# Reading a nanobody's interface with a decoration protein

The target is a decoration protein from Salmonella enterica. Its site combines a largely hydrophobic surface, formed by helices and strands, with loops bearing charged and polar residues.

Target sequence: MANPNFSPSWPLYKDADGVNVSALPIKAIKYANDGSANAEFDGPYADQYMSAQTVAVFKTEVGGYLFRSQYGELLYMSKTAFEANYTSASGSVANAETADK

Starting nanobody: QVQLVESGGGLVQAGGSLRLSCTASGRTSSIYITAWFRQAPGKEREFLATVYSEDDSTYYMDSVKGRFTISRDKGKNTVYLQMDSLKPEDTAVYYCTAVSPSGRSGMYWGQGTQVTVSS

Predicted complex (target, then binder):
Amino acid sequence: MANPNFSPSWPLYKDADGVNVSALPIKAIKYANDGSANAEFDGPYADQYMSAQTVAVFKTEVGGYLFRSQYGELLYMSKTAFEANYTSASGSVANAETADK
Amino acid sequence: QVQLVESGGGLVQAGGSLRLSCTASGRTSSIYITAWFRQAPGKEREFLATVYSEDDSTYYMDSVKGRFTISRDKGKNTVYLQMDSLKPEDTAVYYCTAVSPSGRSGMYWGQGTQVTVSS
């Protein structure tokens, strides 16, 4: 069944050992009063909630990358740190090329 | 891969001080952050403080600000938590954690070290 609200999977990246993560660079952040925030992305991707603890622990900023480990953990690295450790595995059809189903 | 070993826990009287150590081994040059958490029995794990590898800046939760100091010795691959003016409510197992893009690309945790503050 088609779901027009479906958000595509995040693009894949891989580390030097070939372990895949899915990741997006943050385009904008909207903070709530409790210190939590929503990260916004370029393209058809849904906003990502970040708890106040996530924001504080990682010091999340626009331009940095949110990524999910192969175990589903939401993590963050600055643009410089992420790009020094991960390379795009894009070319897969699971990337940002699909807006809906 | 990153391995973390905590040390320095123990029994201390209220008002006293303790210094915890978190020593990293493995791919330590890729560590992005190191942070301290604690967990008292029956309570949720509580974030305390973090140091960011890129600029050595720090962040503290209000509950420990002014009493705890996180610092990093790059040459020893060690992050410290200096705990001063300890209170009985600081009694907990203290954990360090690190984020590093190694084989599993996630958060790594130490085994924990017990801190007990007697009144």

Nothing here has been assayed: all structures and binding effects are computed predictions. Numbering is sequential along each chain, not by an antibody scheme. Each step makes replacements in the incumbent, the best binder so far.

## Step 1: G103R

Gly103, in the binder's CDR3 loop, grazes target Asp15, Asp17 and Val19. Does G103R improve or worsen predicted binding?

Result: It worsens it. Arginine gains only a glancing contact with target Gln70 and no salt bridge to either aspartate.

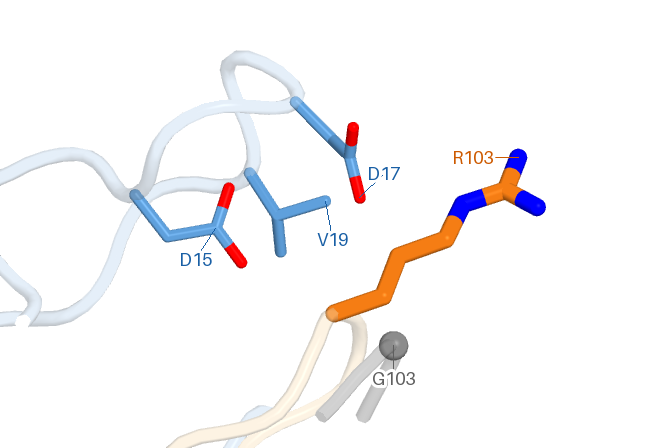
G103R (old side chain gray, new orange) is shown with target Asp15, Asp17 and Val19 (blue). Here and below, any dashes link polar atoms that lie close in one sampled model; some don't hold up in repeat predictions, and the text doesn't count them.

## Step 2: Y32L/I33L/Y52R/G106L

In CDR1, Tyr32 lies against target Tyr76, Met77, Ser78 and Ala81, and Ile33 against target Val57 and Phe58. CDR2's Tyr52 spans target Ala56 to Lys59, while Gly106 makes little contact. Do these replacements make the binder stickier?

Result: No, it is predicted to be less sticky. The pose shifts, and Leu106 reaches target Phe67, but both CDR1 leucines lose contacts and Arg52 approaches target Lys59, possibly causing repulsion.

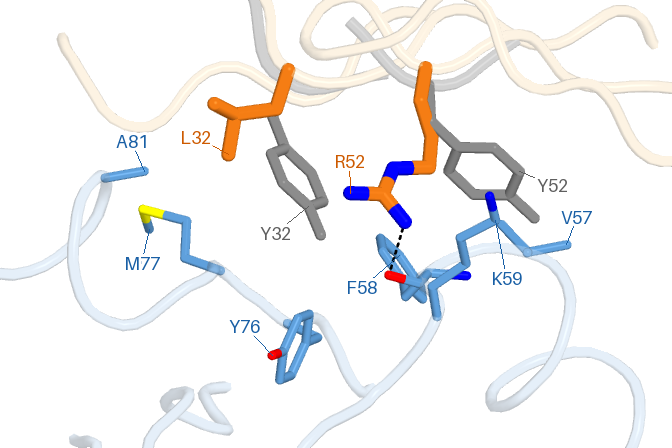
Y52R and Y32L appear with target Phe58, Lys59 and Met77, the old binder overlaid on the new pose.

## Step 3: T50V/D55E/V99I/S105N

Binder Thr50 skims target Val57, Asp55 pairs with target Lys59, Val99 meets target Phe58, and Ser105 hydrogen-bonds to target Asp15 and Tyr86. Would this variant bind better or worse than the incumbent?

Result: Far worse, by prediction. No reliable pose emerges to show why.

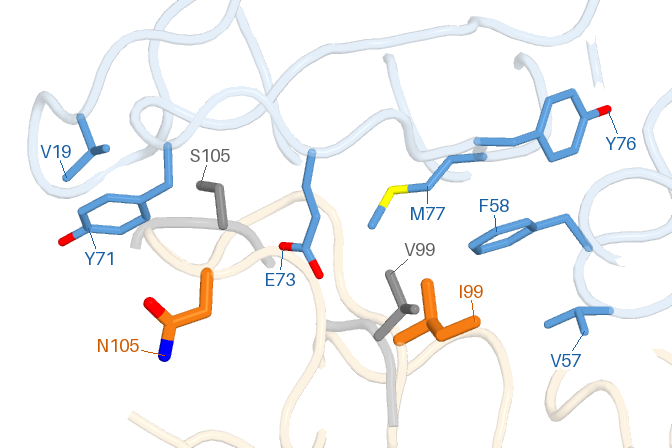
S105N and V99I are overlaid on the earlier pose near target Val19, Phe58 and Met77.

## Step 4: I33Y/T50S/S57F/V99Y

Binder Ile33 and Val99 touch target Phe58, Thr50 lies near target Val57, and Ser57 hydrogen-bonds to target Lys59. Is this variant worth ordering?

Result: No, predicted binding drops sharply. There is no dependable pose, though three new aromatic rings might crowd the interface.

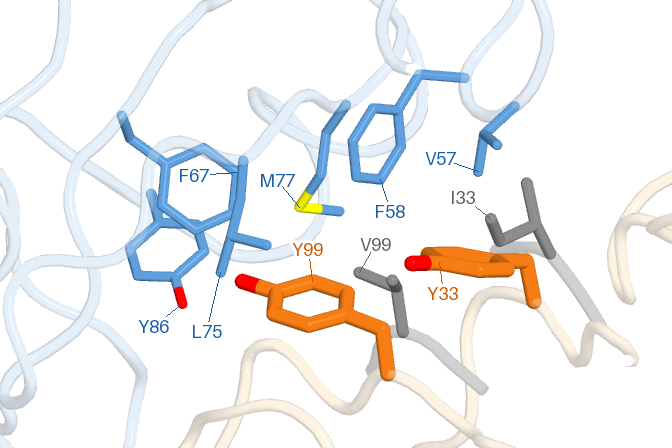
V99Y and I33Y are shown with target Val57, Phe58 and Leu75.

## Step 5: Y52L/G103R

Binder Tyr52 hydrogen-bonds to target Ala56's backbone and covers the next three residues, while Gly103 contributes little contact. Would this variant bind more weakly or more strongly?

Result: More weakly, the prediction suggests. The pose shifts and Arg103 meets target Asp17, but Leu52 only brushes target Lys59, and binder Ser57 loses its bond there. These losses may outweigh the gains.

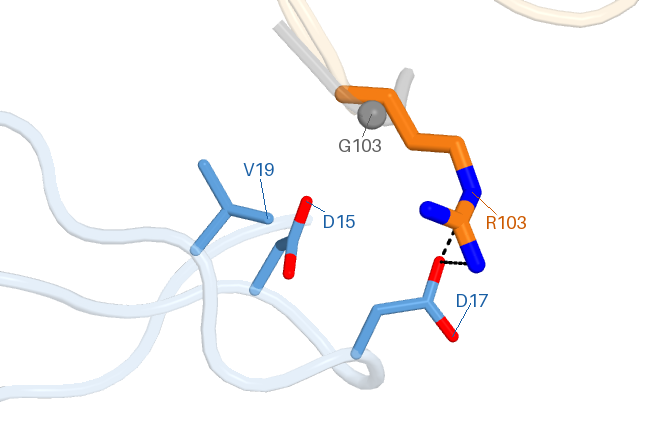
G103R appears with target Asp15, Asp17 and Val19.

## Step 6: R27K/S57K/G103A/G106L

Binder Arg27 forms a salt bridge with target Asp17, Ser57 bonds to target Lys59, and both glycines skim the surface. Do these replacements improve or worsen predicted binding?

Result: They worsen it greatly. Without a trustworthy pose, repulsion between binder Lys57 and target Lys59 is only a guess.

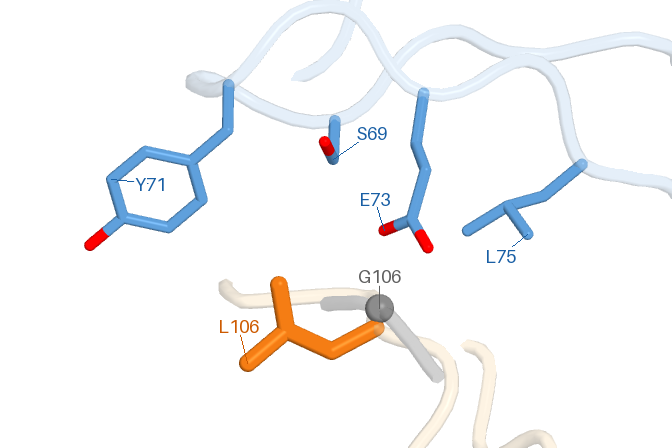
G106L is overlaid on the earlier pose near target Ser69, Glu73 and Leu75.

## Step 7: G103R/R104S

Binder Gly103 lies near target Asp15 and Asp17, and Arg104 rests against target Tyr71. Does moving the arginine make the binder stickier?

Result: No, it is modelled as less sticky. Both new residues make only faint contacts, and binder Ile33 leaves target Val57, so lost packing may be responsible.

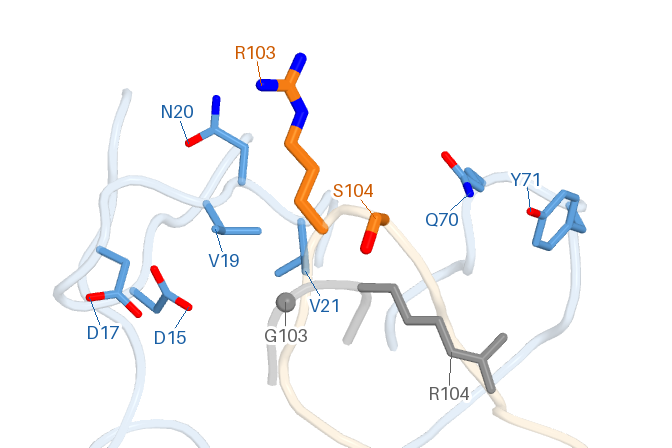
R104S and G103R appear with target Val19, Gln70 and Tyr71.

## Step 8: Y32F

Binder Tyr32 hydrogen-bonds to the backbone of target Ser78. Without its hydroxyl, would binding be better or worse?

Result: Predicted binding is worse than the incumbent's. Phenylalanine keeps the packing but loses the bond, which probably matters in this setting. Contact with target Val57 also passes from binder Ile33 to Thr50.

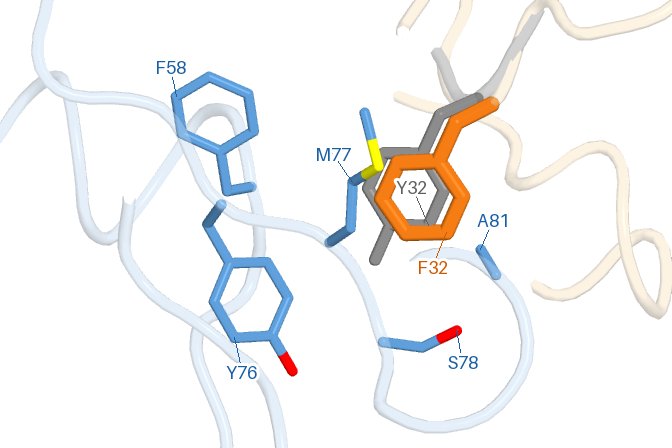
Y32F is shown with target Tyr76, Met77 and Ser78.

## Step 9: Y32L/E54R/D55E/S100A

Binder Tyr32 and Glu54 both bond to target Ser78, Asp55 pairs with target Lys59, and Ser100 grazes target Met77. Would you order this variant?

Result: Predicted binding falls steeply, which argues against it. No credible pose remains to explain the loss.

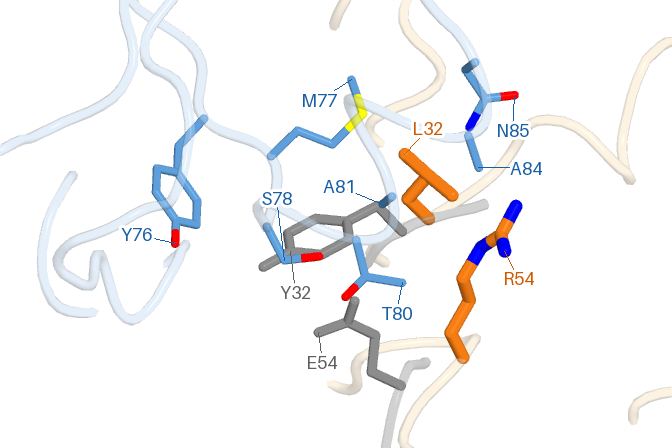
Y32L and E54R appear with target Met77, Ser78 and Ala81.

## Step 10: I33V

Binder Ile33 sits against target Val57 and Phe58. Would trimming one carbon weaken or strengthen binding?

Result: Stronger binding is predicted, and I33V joins the incumbent. Val33 still meets target Phe58, while binder Thr50 now packs against target Val57 and bonds to its backbone. The smaller side chain may let CDR2 settle closer.

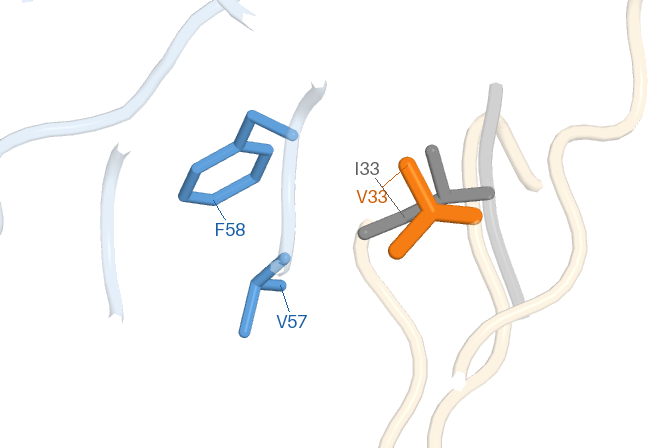
I33V is shown with target Val57 and Phe58.

## Step 11: Y32F/G103R

Binder Tyr32 still bonds to target Ser78, and Gly103's backbone now bonds to target Asp15. Does this pair improve or worsen predicted binding?

Result: It worsens it greatly. Phe32 reaches target Phe58 and Arg103 meets target Val19, but both bonds vanish, as does binder Ser105's bond to target Tyr86. The added packing apparently cannot compensate.

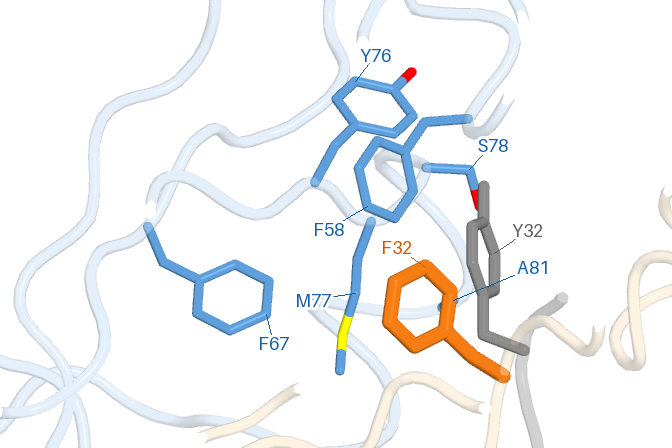
Y32F appears with target Phe58, Met77 and Ser78.

## Step 12: Y32F/Y52S/S57L/G106T

Binder Tyr32, Tyr52 and Ser57 hydrogen-bond to target Ser78, Ala56 and Lys59 respectively, while Gly106 skims target Leu75. Is this variant stickier?

Result: No, it is predicted to be far less sticky. Removing three bonding groups could explain this, but the pose is too uncertain to tell.

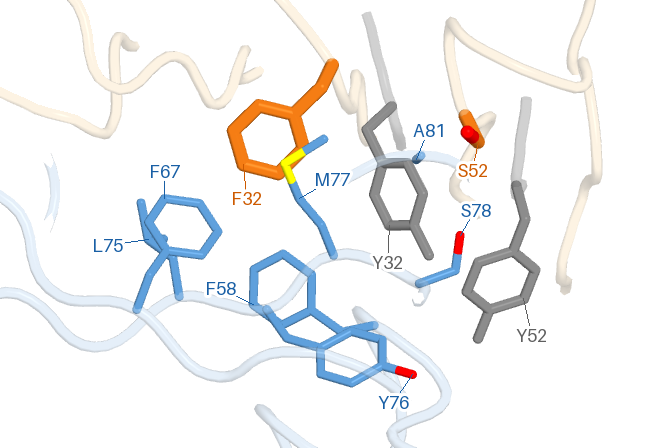
Y32F and Y52S are shown with target Phe58, Tyr76 and Ser78.

## Step 13: Y32K/T50Y/Y52K/Y59E

Binder Tyr32, Thr50 and Tyr52 all bond to the target's backbone, and Tyr59 touches target Ala56. Would this variant bind better or worse?

Result: Far worse than the incumbent, by prediction, with no reliable pose. Charges in place of three rings probably suit this hydrophobic surface poorly.

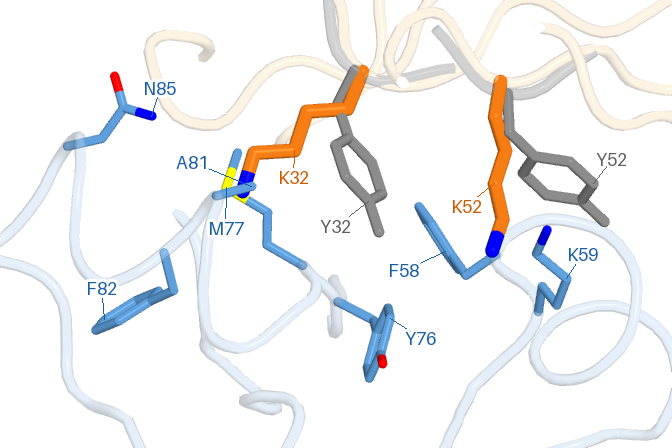
Y32K and Y52K are overlaid on the earlier pose near target Phe58, Lys59 and Met77.

## Step 14: P101E

CDR3's Pro101 nestles against target Met77, Asn85 and Tyr86. Is a glutamate version worth ordering?

Result: No, predicted binding drops sharply, and no dependable pose emerges. Burying a charge among mostly nonpolar neighbours is a plausible cost.

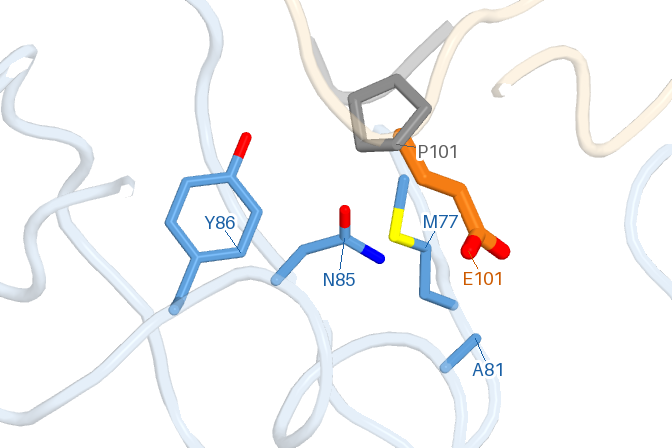
P101E is overlaid on the earlier pose near target Met77, Asn85 and Tyr86.

## Step 15: S53F/P101V

Binder Ser53, in CDR2, has no lasting target contact, while Pro101 supplements its packing with a backbone bond to target Tyr86. Would this pair weaken or strengthen binding?

Result: Stronger binding is expected, and both replacements are carried forward. Val101 keeps the bond and packs against target Phe67 and Met77, while Phe53 finds no steady partner. Valine's hydrophobic fit may help, but neither replacement is tested alone.

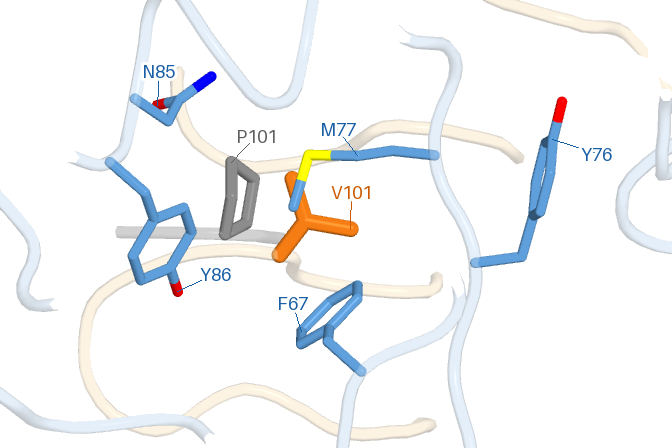
P101V appears with target Phe67, Met77 and Tyr86.

## Step 16: Y32F/S102G

Binder Tyr32 retains its bond to target Ser78, and Ser102 brushes target Asp15, Asn85 and Tyr86. Does this pair improve or worsen predicted binding?

Result: It worsens it greatly. Phe32 loses target Ser78 and Ala81, and the backbone bond to target Tyr86 moves from Val101 to Gly102. Either change could contribute.

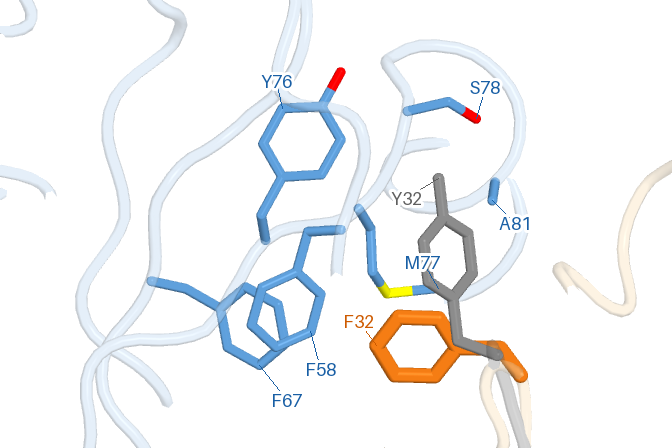
Y32F is shown with target Phe58, Ser78 and Ala81.

## Step 17: Y32Q/S57E/R104E/G106R

Binder Tyr32 contacts target Phe58, Tyr76 and Met77, Ser57 bonds to target Lys59, and Arg104 and Gly106 touch only lightly. Is this variant stickier?

Result: No, it is modelled as far less sticky. Glu57 forms a salt bridge with target Lys59, and Glu104 and Arg106 engage target Tyr71, but Gln32 scarcely reaches target Met77. Losing the ring may outweigh those gains.

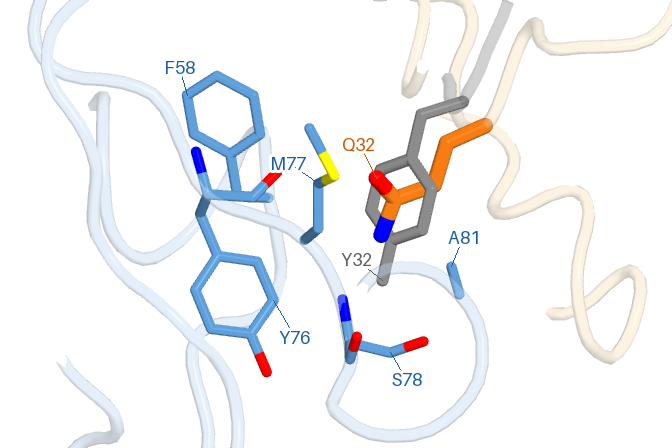
Y32Q appears with target Phe58, Tyr76 and Met77.

## Step 18: Y32F/G103R

Binder Tyr32 and Gly103 bond to target Ser78 and Asp15 respectively. With S53F/P101V now present, would this variant bind better or worse?

Result: Predicted binding is far worse than the incumbent's. Arg103's backbone bonds to target Gln70 and packing grows elsewhere, apparently too little to offset losing both original bonds here.

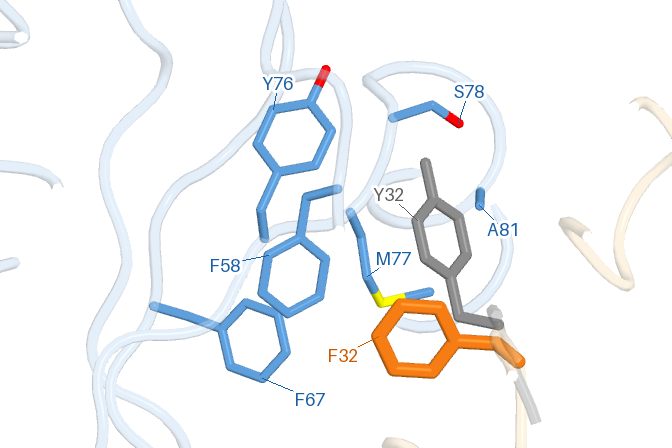
Y32F is shown with target Phe58, Tyr76 and Ser78.

## Step 19: Y32F/Y52L/G103R/R104S

Binder Tyr32, Tyr52 and Gly103 bond to target Ser78, Ala56 and Asp15 respectively, while Arg104 grazes target Tyr71. Would you order this variant?

Result: Yes, predicted binding improves, and all four replacements are kept. In a shifted pose, Phe32, Val33 and Leu52 meet target Phe58, while Ala35 and Phe37 reach target Val57. Arg103 bonds to target Asp17's backbone and, through its own backbone, to target Gln70, which Ser104 brushes. Binder Arg27 loses its salt bridge and Ser57 its hydrogen bond.

Each replacement appears earlier in a losing variant, so the benefit probably depends on their combination and the new pose.

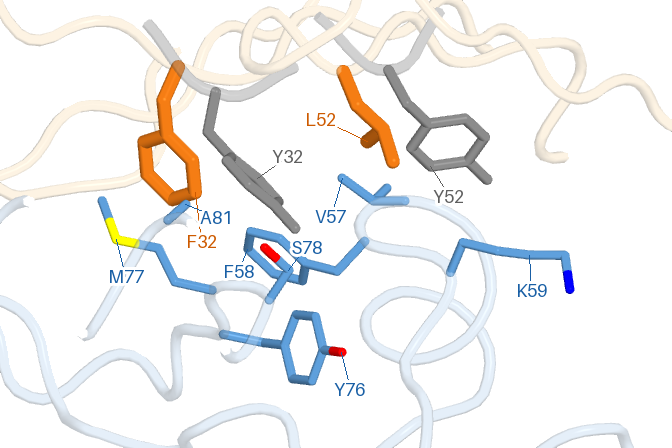
Y32F and Y52L appear with target Val57, Phe58 and Met77.

## The resulting design

The best design carries Y32F/I33V/Y52L/S53F/P101V/G103R/R104S. It has a confidently modelled interface and is predicted to bind far better than the start.

Final sequence: QVQLVESGGGLVQAGGSLRLSCTASGRTSSIFVTAWFRQAPGKEREFLATVLFEDDSTYYMDSVKGRFTISRDKGKNTVYLQMDSLKPEDTAVYYCTAVSVSRSSGMYWGQGTQVTVSS

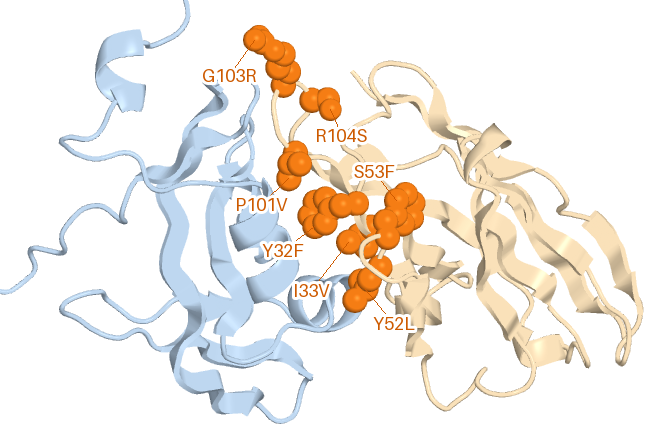
The whole complex shows the target pale blue, the binder pale orange and the replaced side chains as orange spheres.

## What this target wants

The predictions favor hydrophobic coverage of target Val57, Phe58, Phe67, Leu75 and Met77. The binder supplies it through an aromatic ring at 32, valines at 33, 99 and 101, Leu52, and framework Phe37 and Phe47. Polar groups surround this core: Thr50 bonds to target Val57's backbone, Glu54 to target Ser78, and CDR3's Ser102, Arg103 and Ser105 to the region around target Asp15, Asp17 and Gln70.

The predictions disfavor glutamate at binder position 101. Variants with a nonaromatic residue at 32, or tyrosines at 33 and 99, also fare poorly, though always alongside other changes. Avoid introducing Phe32, Leu52, Arg103 and Ser104 piecemeal, since among the variants tried they are favored only together.